# Reshaping a minibinder for a YceI-like protein

The binder covers a surface of β-strands, bordered by loops and short helical stretches, on the lipid/polyisoprenoid-binding YceI-like domain-containing protein of Pseudoruegeria sp. SK021. All complexes here are computer models, and all binding outcomes are predictions drawn from them, not measurements.

Target sequence: MKPGQRIWRRDMLRILLAALMSVAASAATADGSGEAILTIDGSSTELQVNSSQSDWTGSLQYASVSIWFAPKGGNGYKDVVSLSFDVQGSDAILEEIRAEVEGEKLFGNEDGGVRVVIEDISTDGESLKLIGRVEGRVGPSENYGRDIDLNAAIAVSGTFDVRLEPSN

The starting minibinder, 63 residues forming two helices: QELIDELRARRRELQEQYEQEQEEYLNGEAGISYEEYLKRLQQVRYEIFDVLEAIFRQRRRLQ

This is the structural model for those sequences.
């Protein structure tokens, strides 16, 4: 009984830690998930979806989509990128992007050349699955993206593969 | 958290406004061009995106 207790406690701690990590991972995937690889001003970053901030509403033909990304391995709240657009048929329209670069929020929209290409879109239950590409320019704005200084804009491009839950 | 709840309520109001603009156009009741329709939608989306940004900043602060 007692001879195995110390070994048992070490193995149980490792098993319990593994189980806790597994449970945490499962809970994270229930709210929405996905990844992106974005190149911003020539620098590529792997990003992950912020599931609490990202969602969709509507239908496959008339969806409204909001996707919020943060760099993998970071604190989750720095250098964020948000991408919004509507789906109309197979096209993306009303594309908007906001990117935090070195503490400055930069903005892009359709008039500034931001385009999203939807490569795959489907539903899985209430979830929306999207695979696509984005490209364009983001620049400073004194009015939250309504007027963008495209002379100071930098390039953004990349791919995303996401699963979004409905908005509440 | 109370501020986040208020911001989420504001987002819902804006989303309802957005959907009303879509419905009025798609039913032919607005009597405007597609270009003008998109401009009206874009104005509401600016407000929605600003609210989503405010929610994000509040969540970041509470972390």
């Amino acid at each position: 009984m007692k001879p195995g207790q110390r070994i048992w406690r070490r193995d149980m701690l490792r098993i319990l830690l593994a189980a806790l990590m597994s449970v945490a991972a499962s809970a994270a995937t229930a709210d929405g998930s996905g990844e992106a690889i974005l190149t911003i001003d020539g620098s590529s970053t792997e990003l992950q979806v912020n599931s609490s901030q990202s969602d969709w509403t509507g239908s496959l033909q008339y969806a409204s989509v909001s996707i919020w990304f943060a760099p993998k391995g970071g604190n989750g709240y720095k250098d964020v990128v948000s991408l919004s657009f509507d789906v109309q048929g197979s096209d993306a329209i009303l594309e908007e992007i906001r990117a935090e670069v070195e503490g400055e929020k930069l903005f892009g929209n359709e008039d500034g050349g931001v385009r999203v290409v939807i490569e795959d879109i489907s539903t899985d239950g209430e979830s929306l699955k999207l695979i696509g590409r984005v490209e364009g320019r983001v620049g400073p704005s004194e009015n939250y993206g309504r007027d963008i200084d495209l002379n100071a804009a930098i390039a953004v491009s990349g791919t995303f593969d996401v699963r979004l839950e409905p908005s509440n | 958290q109370e501020l986040i709840d208020e911001l989420r309520a504001r987002r819902r109001e804006l989303q309802e406004q957005y959907e009303q603009e879509q419905e009025e156009y798609l039913n032919g009741e607005a009597g405007i061009s597609y270009e003008e329709y998109l401009k009206r939608l874009q104005q509401v989306r600016y407000e929605i995106f600003d609210v989503l940004e405010a929610i994000f900043r509040q969540r970041r602060r509470l972390q």

Each candidate carries swaps in the binder and is compared with the reference, the best design so far, which is initially the starting sequence.

## Lysine in place of Arg12, tyrosine in place of Glu19

What do these first-helix swaps do? They are predicted to be neutral. Position 12 only grazes target Asn168 with either side chain. Tyr19 rests against and hydrogen-bonds to target Thr57, which glutamate hardly reached, but the added contact brings no clear advantage. The reference stays.

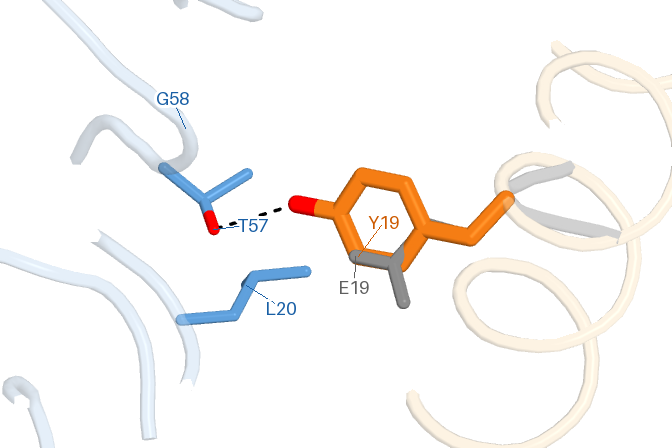
Tyrosine in place of Glu19 near target Thr57, with the old side chain gray, the new orange and target residues blue. Each close-up shows one of several predicted models, with close polar atoms joined by dashes; the discussion ignores those that don't recur across predictions.

## Tryptophan in place of Glu53, lysine in place of Arg60

How does this second-helix pair fare? Predicted affinity is about unchanged, so neither swap is kept. Trp53 trades a salt bridge with target Lys105 for packing against target Trp68, Val80, Arg98 and Glu100. Lys60 stays beside target Tyr77, bonding to its backbone, but loses arginine's salt bridge to target Glu100. Gains and losses may cancel.

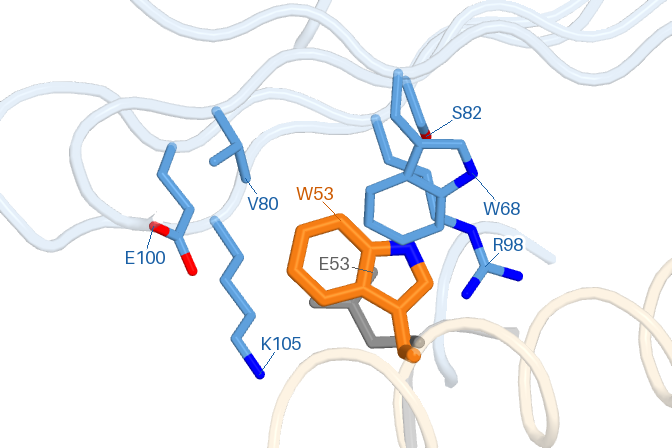
Tryptophan in place of Glu53, with target Trp68, Val80, Arg98, Glu100 and Lys105.

## Glutamine in place of both Tyr46 and Glu53

Do amides suit these second-helix sites? The pair is predicted to be strongly deleterious. Position 46 loses its packing against target Arg146 and finds no lasting partner. The binder sits differently, with its Gln53 bonding to target Tyr62 instead of pairing with target Lys105.

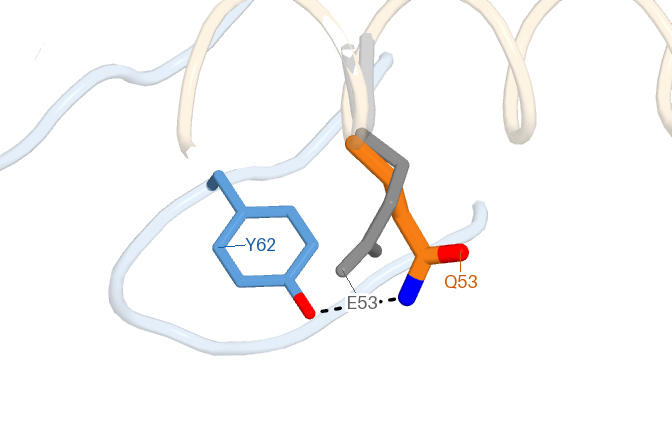
Glutamine in place of Glu53, with target Tyr62.

## Aspartate in place of Tyr46, tryptophan in place of Glu47

What happens when these neighbors change together? Predicted affinity is far lower, and the binder cannot be placed reliably. In the reference, Tyr46 lies against target Arg146, while Glu47 only brushes it. Aspartate offers an opposite charge but lacks the flat ring that may suit this arginine.

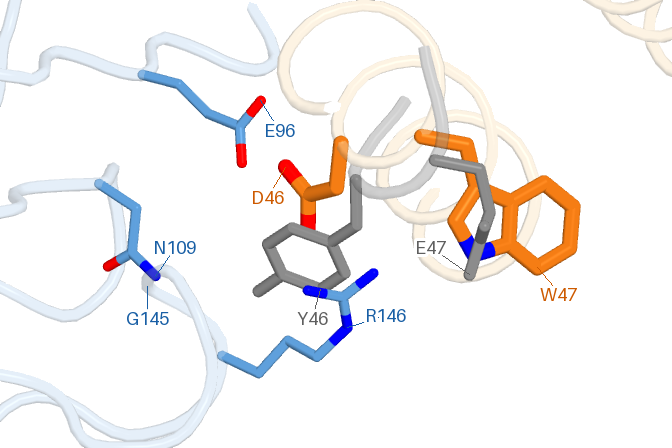
Aspartate in place of Tyr46 and tryptophan in place of Glu47, near target Arg146.

## Phenylalanine in place of Leu41, serine in place of Asp50

How do these second-helix swaps compare with the reference? They are predicted to be severely deleterious, leaving the binding position uncertain. Leu41 normally meets target Leu94, where a ring might fit poorly. Serine cannot reproduce the salt bridges from Asp50 to target Arg98 and Arg146. Either change could be responsible.

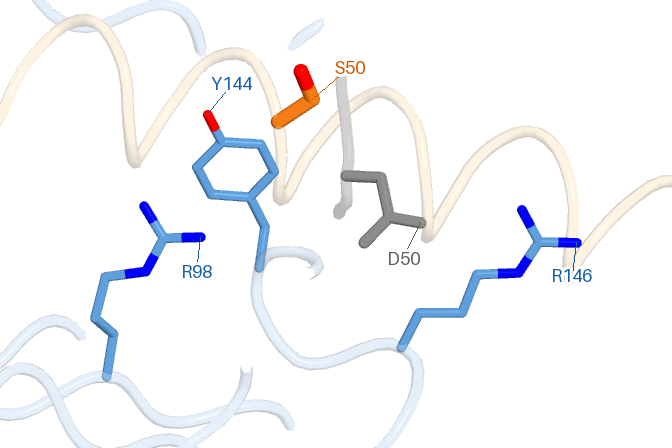
Serine in place of Asp50, with target Arg98, Tyr144 and Arg146.

## Asparagine in place of both Arg11 and Arg59

What follows from replacing an arginine on each helix? Predicted affinity is much lower. Position 11 loses its salt bridge to target Asp55. Asn59 still touches target Tyr77 but gives up hydrogen bonds to target Gln53 and the Ser52 backbone. Asparagine is uncharged and probably too short for these partners.

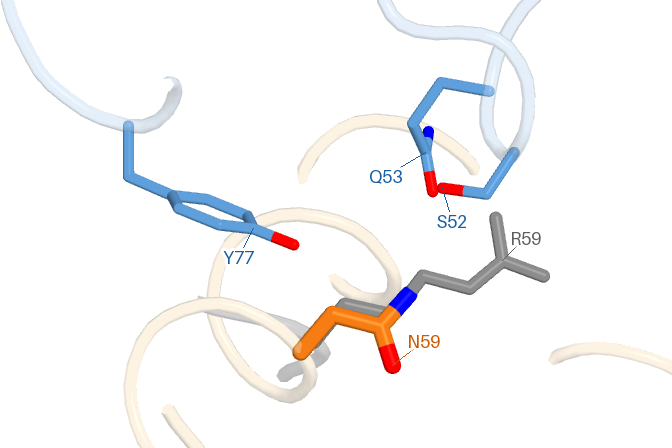
Asparagine in place of Arg59, with target Ser52, Gln53 and Tyr77.

## Tyrosine in place of Arg45, phenylalanine in place of Tyr46

Do these rings suit the middle of the second helix? The candidate's predicted affinity is far lower, and no dependable arrangement emerges. Arg45 ordinarily forms a salt bridge with target Asp86, lies against target Phe85 and bonds to the backbone of target Leu94. Tyrosine cannot supply its charge, while Phe46 keeps a ring but drops the hydroxyl.

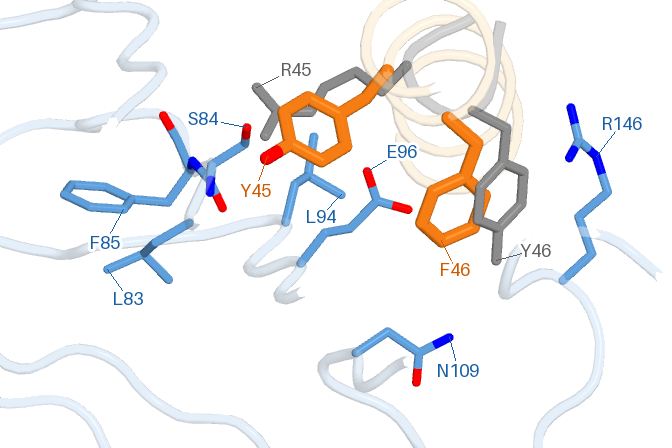
Tyrosine in place of Arg45 and phenylalanine in place of Tyr46, near target Phe85, Leu94 and Arg146.

## Arginine in place of Tyr46, tyrosine in place of Phe49

What about these swaps, one helical turn apart? Together they are predicted to be strongly deleterious. Tyr49 keeps phenylalanine's packing against target Ser84, Glu96 and Arg98, reaches target Trp68 and hydrogen-bonds to target Ser82. Arg46 pairs with target Glu96 but brings positive charge beside target Arg146. That repulsion may outweigh the new bonds.

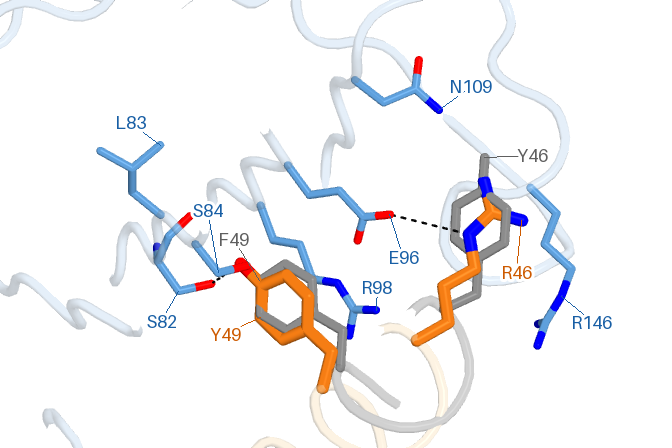
Arginine in place of Tyr46 and tyrosine in place of Phe49, with target Ser82, Glu96 and Arg146.

## Arginine in place of Tyr18, leucine in place of Arg45

Can an arginine move from the second helix to the first? Here predicted affinity is much lower, with no trustworthy placement. In the reference, Tyr18 hydrogen-bonds to target Asp86 and Arg45 pairs with it. Leucine can do neither, and Arg18 apparently does not compensate.

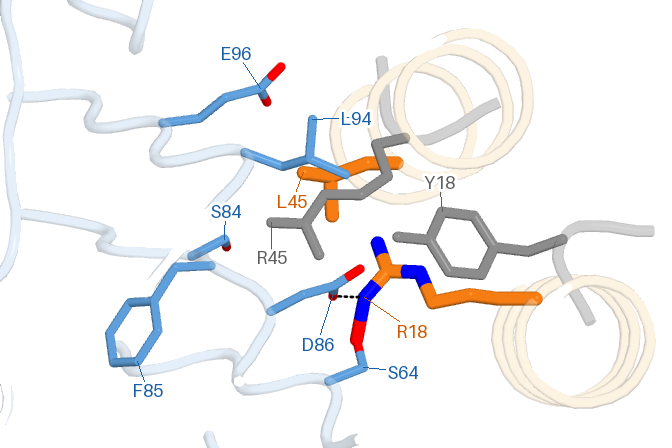
Arginine in place of Tyr18 and leucine in place of Arg45, near target Asp86.

## Asparagine in place of Gln22, alanine in place of Leu52

Does shortening a side chain on each helix matter? The swaps are predicted to be neutral and are not kept. Both sites only skim the target before and after, position 22 shifting from target Asp86 toward Tyr62 and Gln88, and position 52 staying near target Gln53 and Trp68. Binder Tyr37 takes over Tyr34's hydrogen bond to target Gln88.

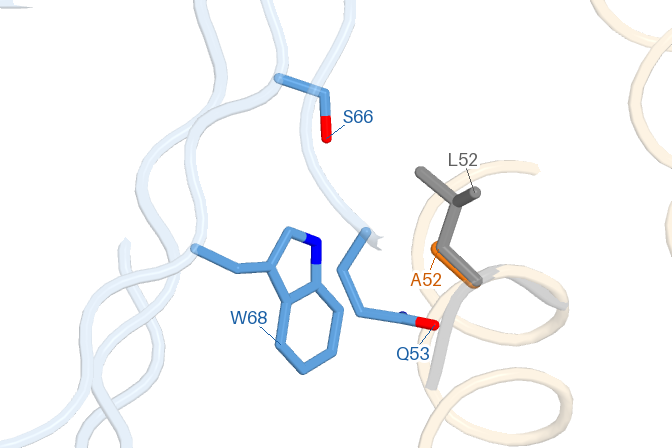
Alanine in place of Leu52, with target Gln53, Ser66 and Trp68.

## Asparagine in place of Asp50, tyrosine in place of Phe56

What comes of these conservative second-helix swaps? Predicted affinity is much the same, and the reference stands. Asn50 loses aspartate's salt bridges but hydrogen-bonds to target Arg98. Tyr56 preserves the ring's packing against target Trp68, Tyr77 and Val80, adding hydrogen bonds to target Glu100 and the Tyr77 backbone. These may offset the lost charge.

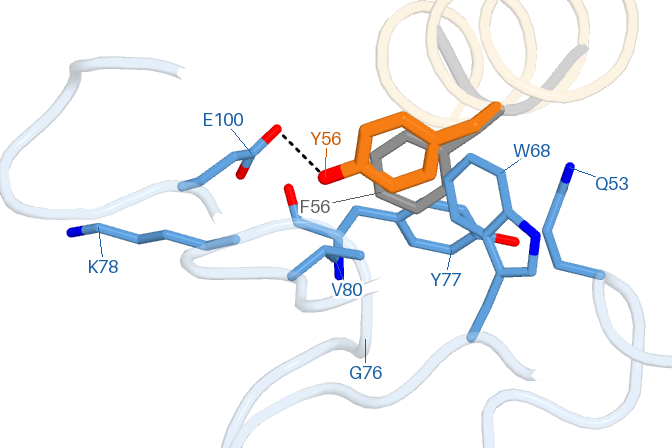
Tyrosine in place of Phe56, with target Trp68, Tyr77, Val80 and Glu100.

## Isoleucine in place of Tyr46, tryptophan in place of Phe49

Does redistributing bulk along the second helix help? It is predicted to be deleterious, though less so than the earlier losses. Ile46 scarcely reaches target Arg146. Trp49 spreads over target Ser82, Leu83, Ser84 and Arg98 but leaves Glu96. Either the lost tyrosine or the larger ring could explain the decline.

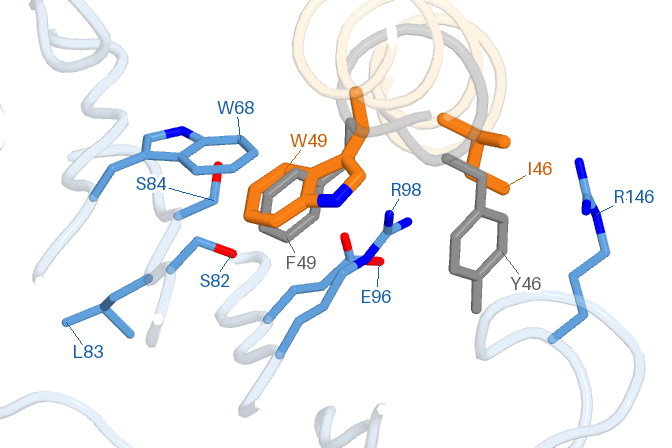
Isoleucine in place of Tyr46 and tryptophan in place of Phe49, with target Ser84, Arg98 and Arg146.

## Glutamine in place of both Tyr34 and Tyr46

Can glutamine stand in for these second-helix tyrosines? Predicted affinity is far lower, and the modeled placement is doubtful. Tyr34 had hydrogen-bonded to target Gln88, and Tyr46 had leaned on target Arg146. Glutamine retains hydrogen-bonding ability but not aromatic surface, which may matter at either site.

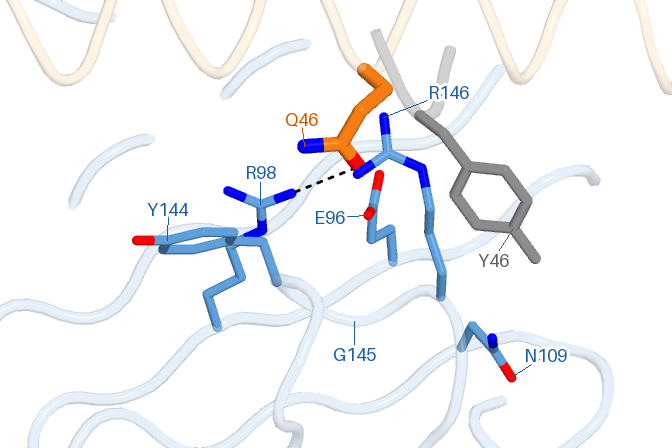
Glutamine in place of Tyr46, with target Glu96, Asn109 and Arg146.

## Asparagine in place of Arg11, histidine in place of Arg60

How do swaps near opposite ends of the chain combine? The result is predicted to be strongly deleterious, without a credible binding position. The arginines had paired with target Asp55 and Glu100, respectively. Since lysine at 60 was tolerated without that pairing, suspicion falls on the recurring Asn11, though histidine may contribute.

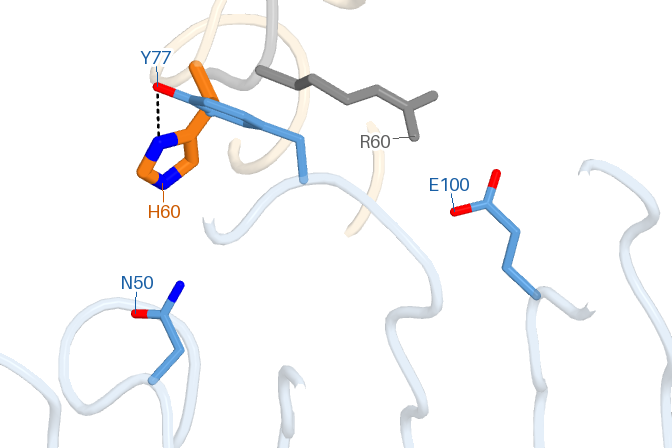
Histidine in place of Arg60, with target Tyr77 and Glu100.

## Threonine in place of Asp50, isoleucine in place of Phe56

Do β-branched residues suit these second-helix sites? Predicted affinity is much lower, and the binder's location is unresolved. Threonine removes the charge facing target Arg98 and Arg146, and isoleucine removes the ring beside target Trp68, Tyr77 and Val80. The neutral candidate at these sites also lost the charge, so the ring may be the difference.

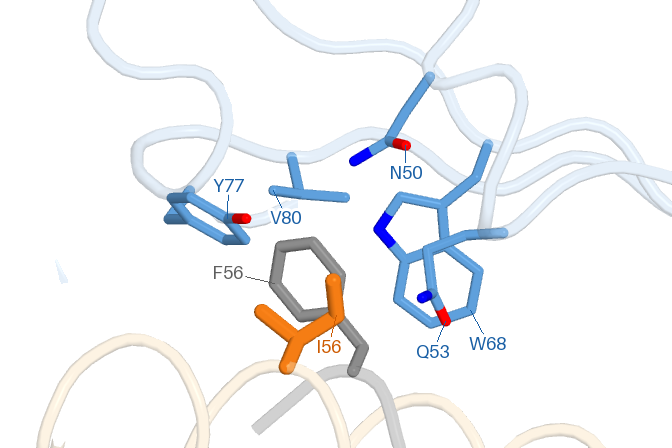
Isoleucine in place of Phe56, with target Trp68, Tyr77 and Val80.

## Alanine in place of Arg45, phenylalanine in place of Tyr46

What does trimming these adjacent side chains do? A large deleterious effect is predicted, again with no reliable placement. Alanine has neither the reach nor the charge to engage target Asp86. Phenylalanine could still cover target Arg146, so losing Arg45 is the likelier cause, although the missing hydroxyl is not tested separately.

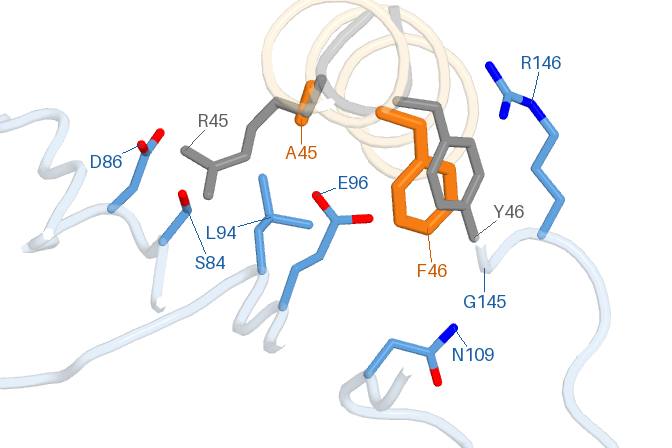
Alanine in place of Arg45 and phenylalanine in place of Tyr46, near target Asp86 and Arg146.

## Threonine in place of both Phe49 and Glu53

How do threonines fare on successive turns of the second helix? They are predicted to be beneficial, and this candidate becomes the reference. Thr49 stays against target Glu96 and Arg98 and hydrogen-bonds to Glu96, which phenylalanine could not. Thr53 exchanges the salt bridge with target Lys105 for a hydrogen bond to target Arg98. Binder Tyr46 also gains one to target Asn109. Small hydroxyl-bearing residues may suit this charged patch, but neither swap can be credited alone.

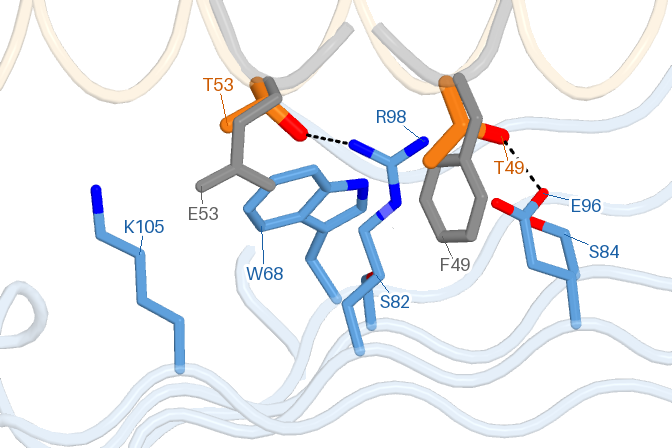
Threonine in place of both Phe49 and Glu53, with target Glu96, Arg98 and Lys105.

## Glutamine in place of Tyr18, valine in place of Tyr46

With the threonines carried forward, what does replacing a tyrosine on each helix do? Predicted affinity is far lower, and the complex is too uncertain to interpret. The reference's Tyr18 bonds to target Asp86, while its Tyr46 lies against target Glu96 and Arg146 and bonds to Asn109. Valine offers neither ring nor hydroxyl, a plausible cause, though Gln18 may share the blame.

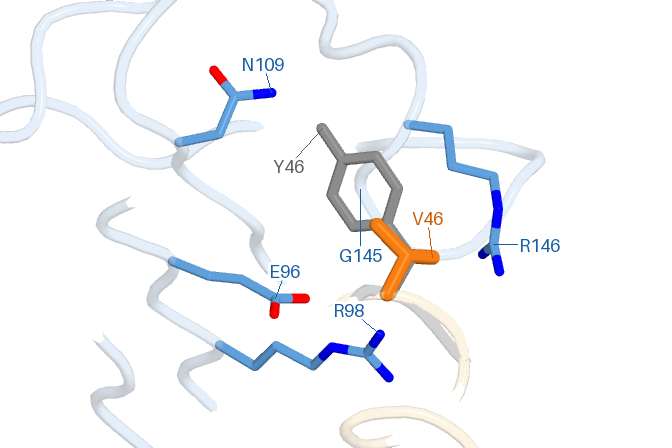
Valine in place of Tyr46, with target Glu96, Asn109 and Arg146.

## Lysine in place of Tyr18, aspartate in place of Leu52

What does adding a charge to each helix do? Predicted affinity is higher, and both swaps join the reference. Lys18 turns tyrosine's hydrogen bond with target Asp86 into a salt bridge and also bonds to target Ser64. Asp52 keeps leucine's contact with target Trp68 and backbone bond to target Gln53, adding a hydrogen bond to target Ser66. Binder Arg45 gains bonds to target Ser64 and the Phe85 backbone. Better polar matching probably helps, though each swap's share is unknown.

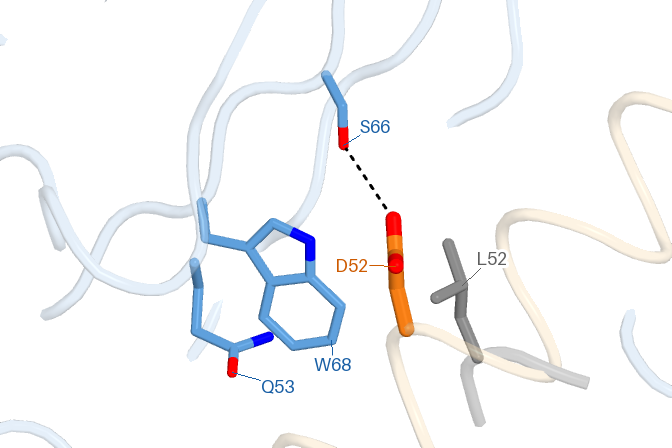
Aspartate in place of Leu52, with target Gln53, Ser66 and Trp68.

## What the target wants from a binder

The best design carries Lys18, Thr49, Asp52 and Thr53. Its modeled interface is confident, and its predicted affinity is far higher than that of the starting design.

Final sequence: QELIDELRARRRELQEQKEQEQEEYLNGEAGISYEEYLKRLQQVRYEITDVDTAIFRQRRRLQ

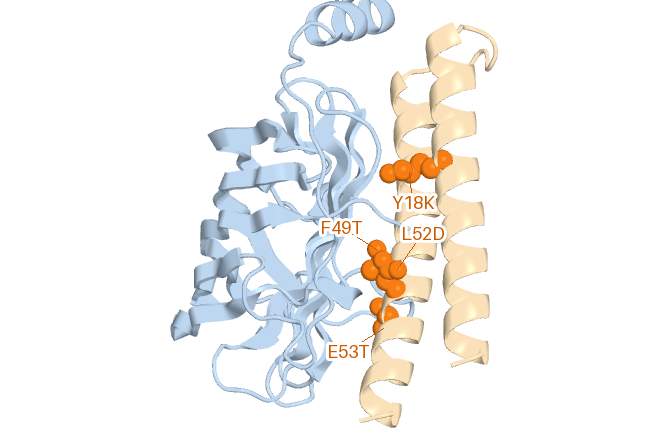
The final complex, with the target pale blue, the binder pale orange and side chains that differ from the start as orange spheres.

The predictions favor a core of binder Arg45 facing target Asp86 and binder Tyr46 against target Glu96, Asn109 and Arg146. Every candidate altering either has lower predicted affinity, though always with a second swap present.

Around this core, they favor lysine at 18 for target Asp86, together with aspartate at 52 for target Ser66. They also favor threonines at 49 and 53, although Thr53 shows no clear contact in the final model. Binder Asp50 pairs with target Arg98 and Arg146, and asparagine is tolerated there alongside Tyr56. Position 56 appears to need an aromatic ring for target Trp68, Tyr77 and Val80. Binder Leu38 and Leu41 cover target Leu94, while binder Arg11, Arg59 and Arg60 reach target Asp55, Gln53 and Glu100, respectively.

The models argue against shortening Arg11 or Arg59, placing positive charge at 46 beside target Arg146, and assuming that a larger side chain with more contacts makes a better design.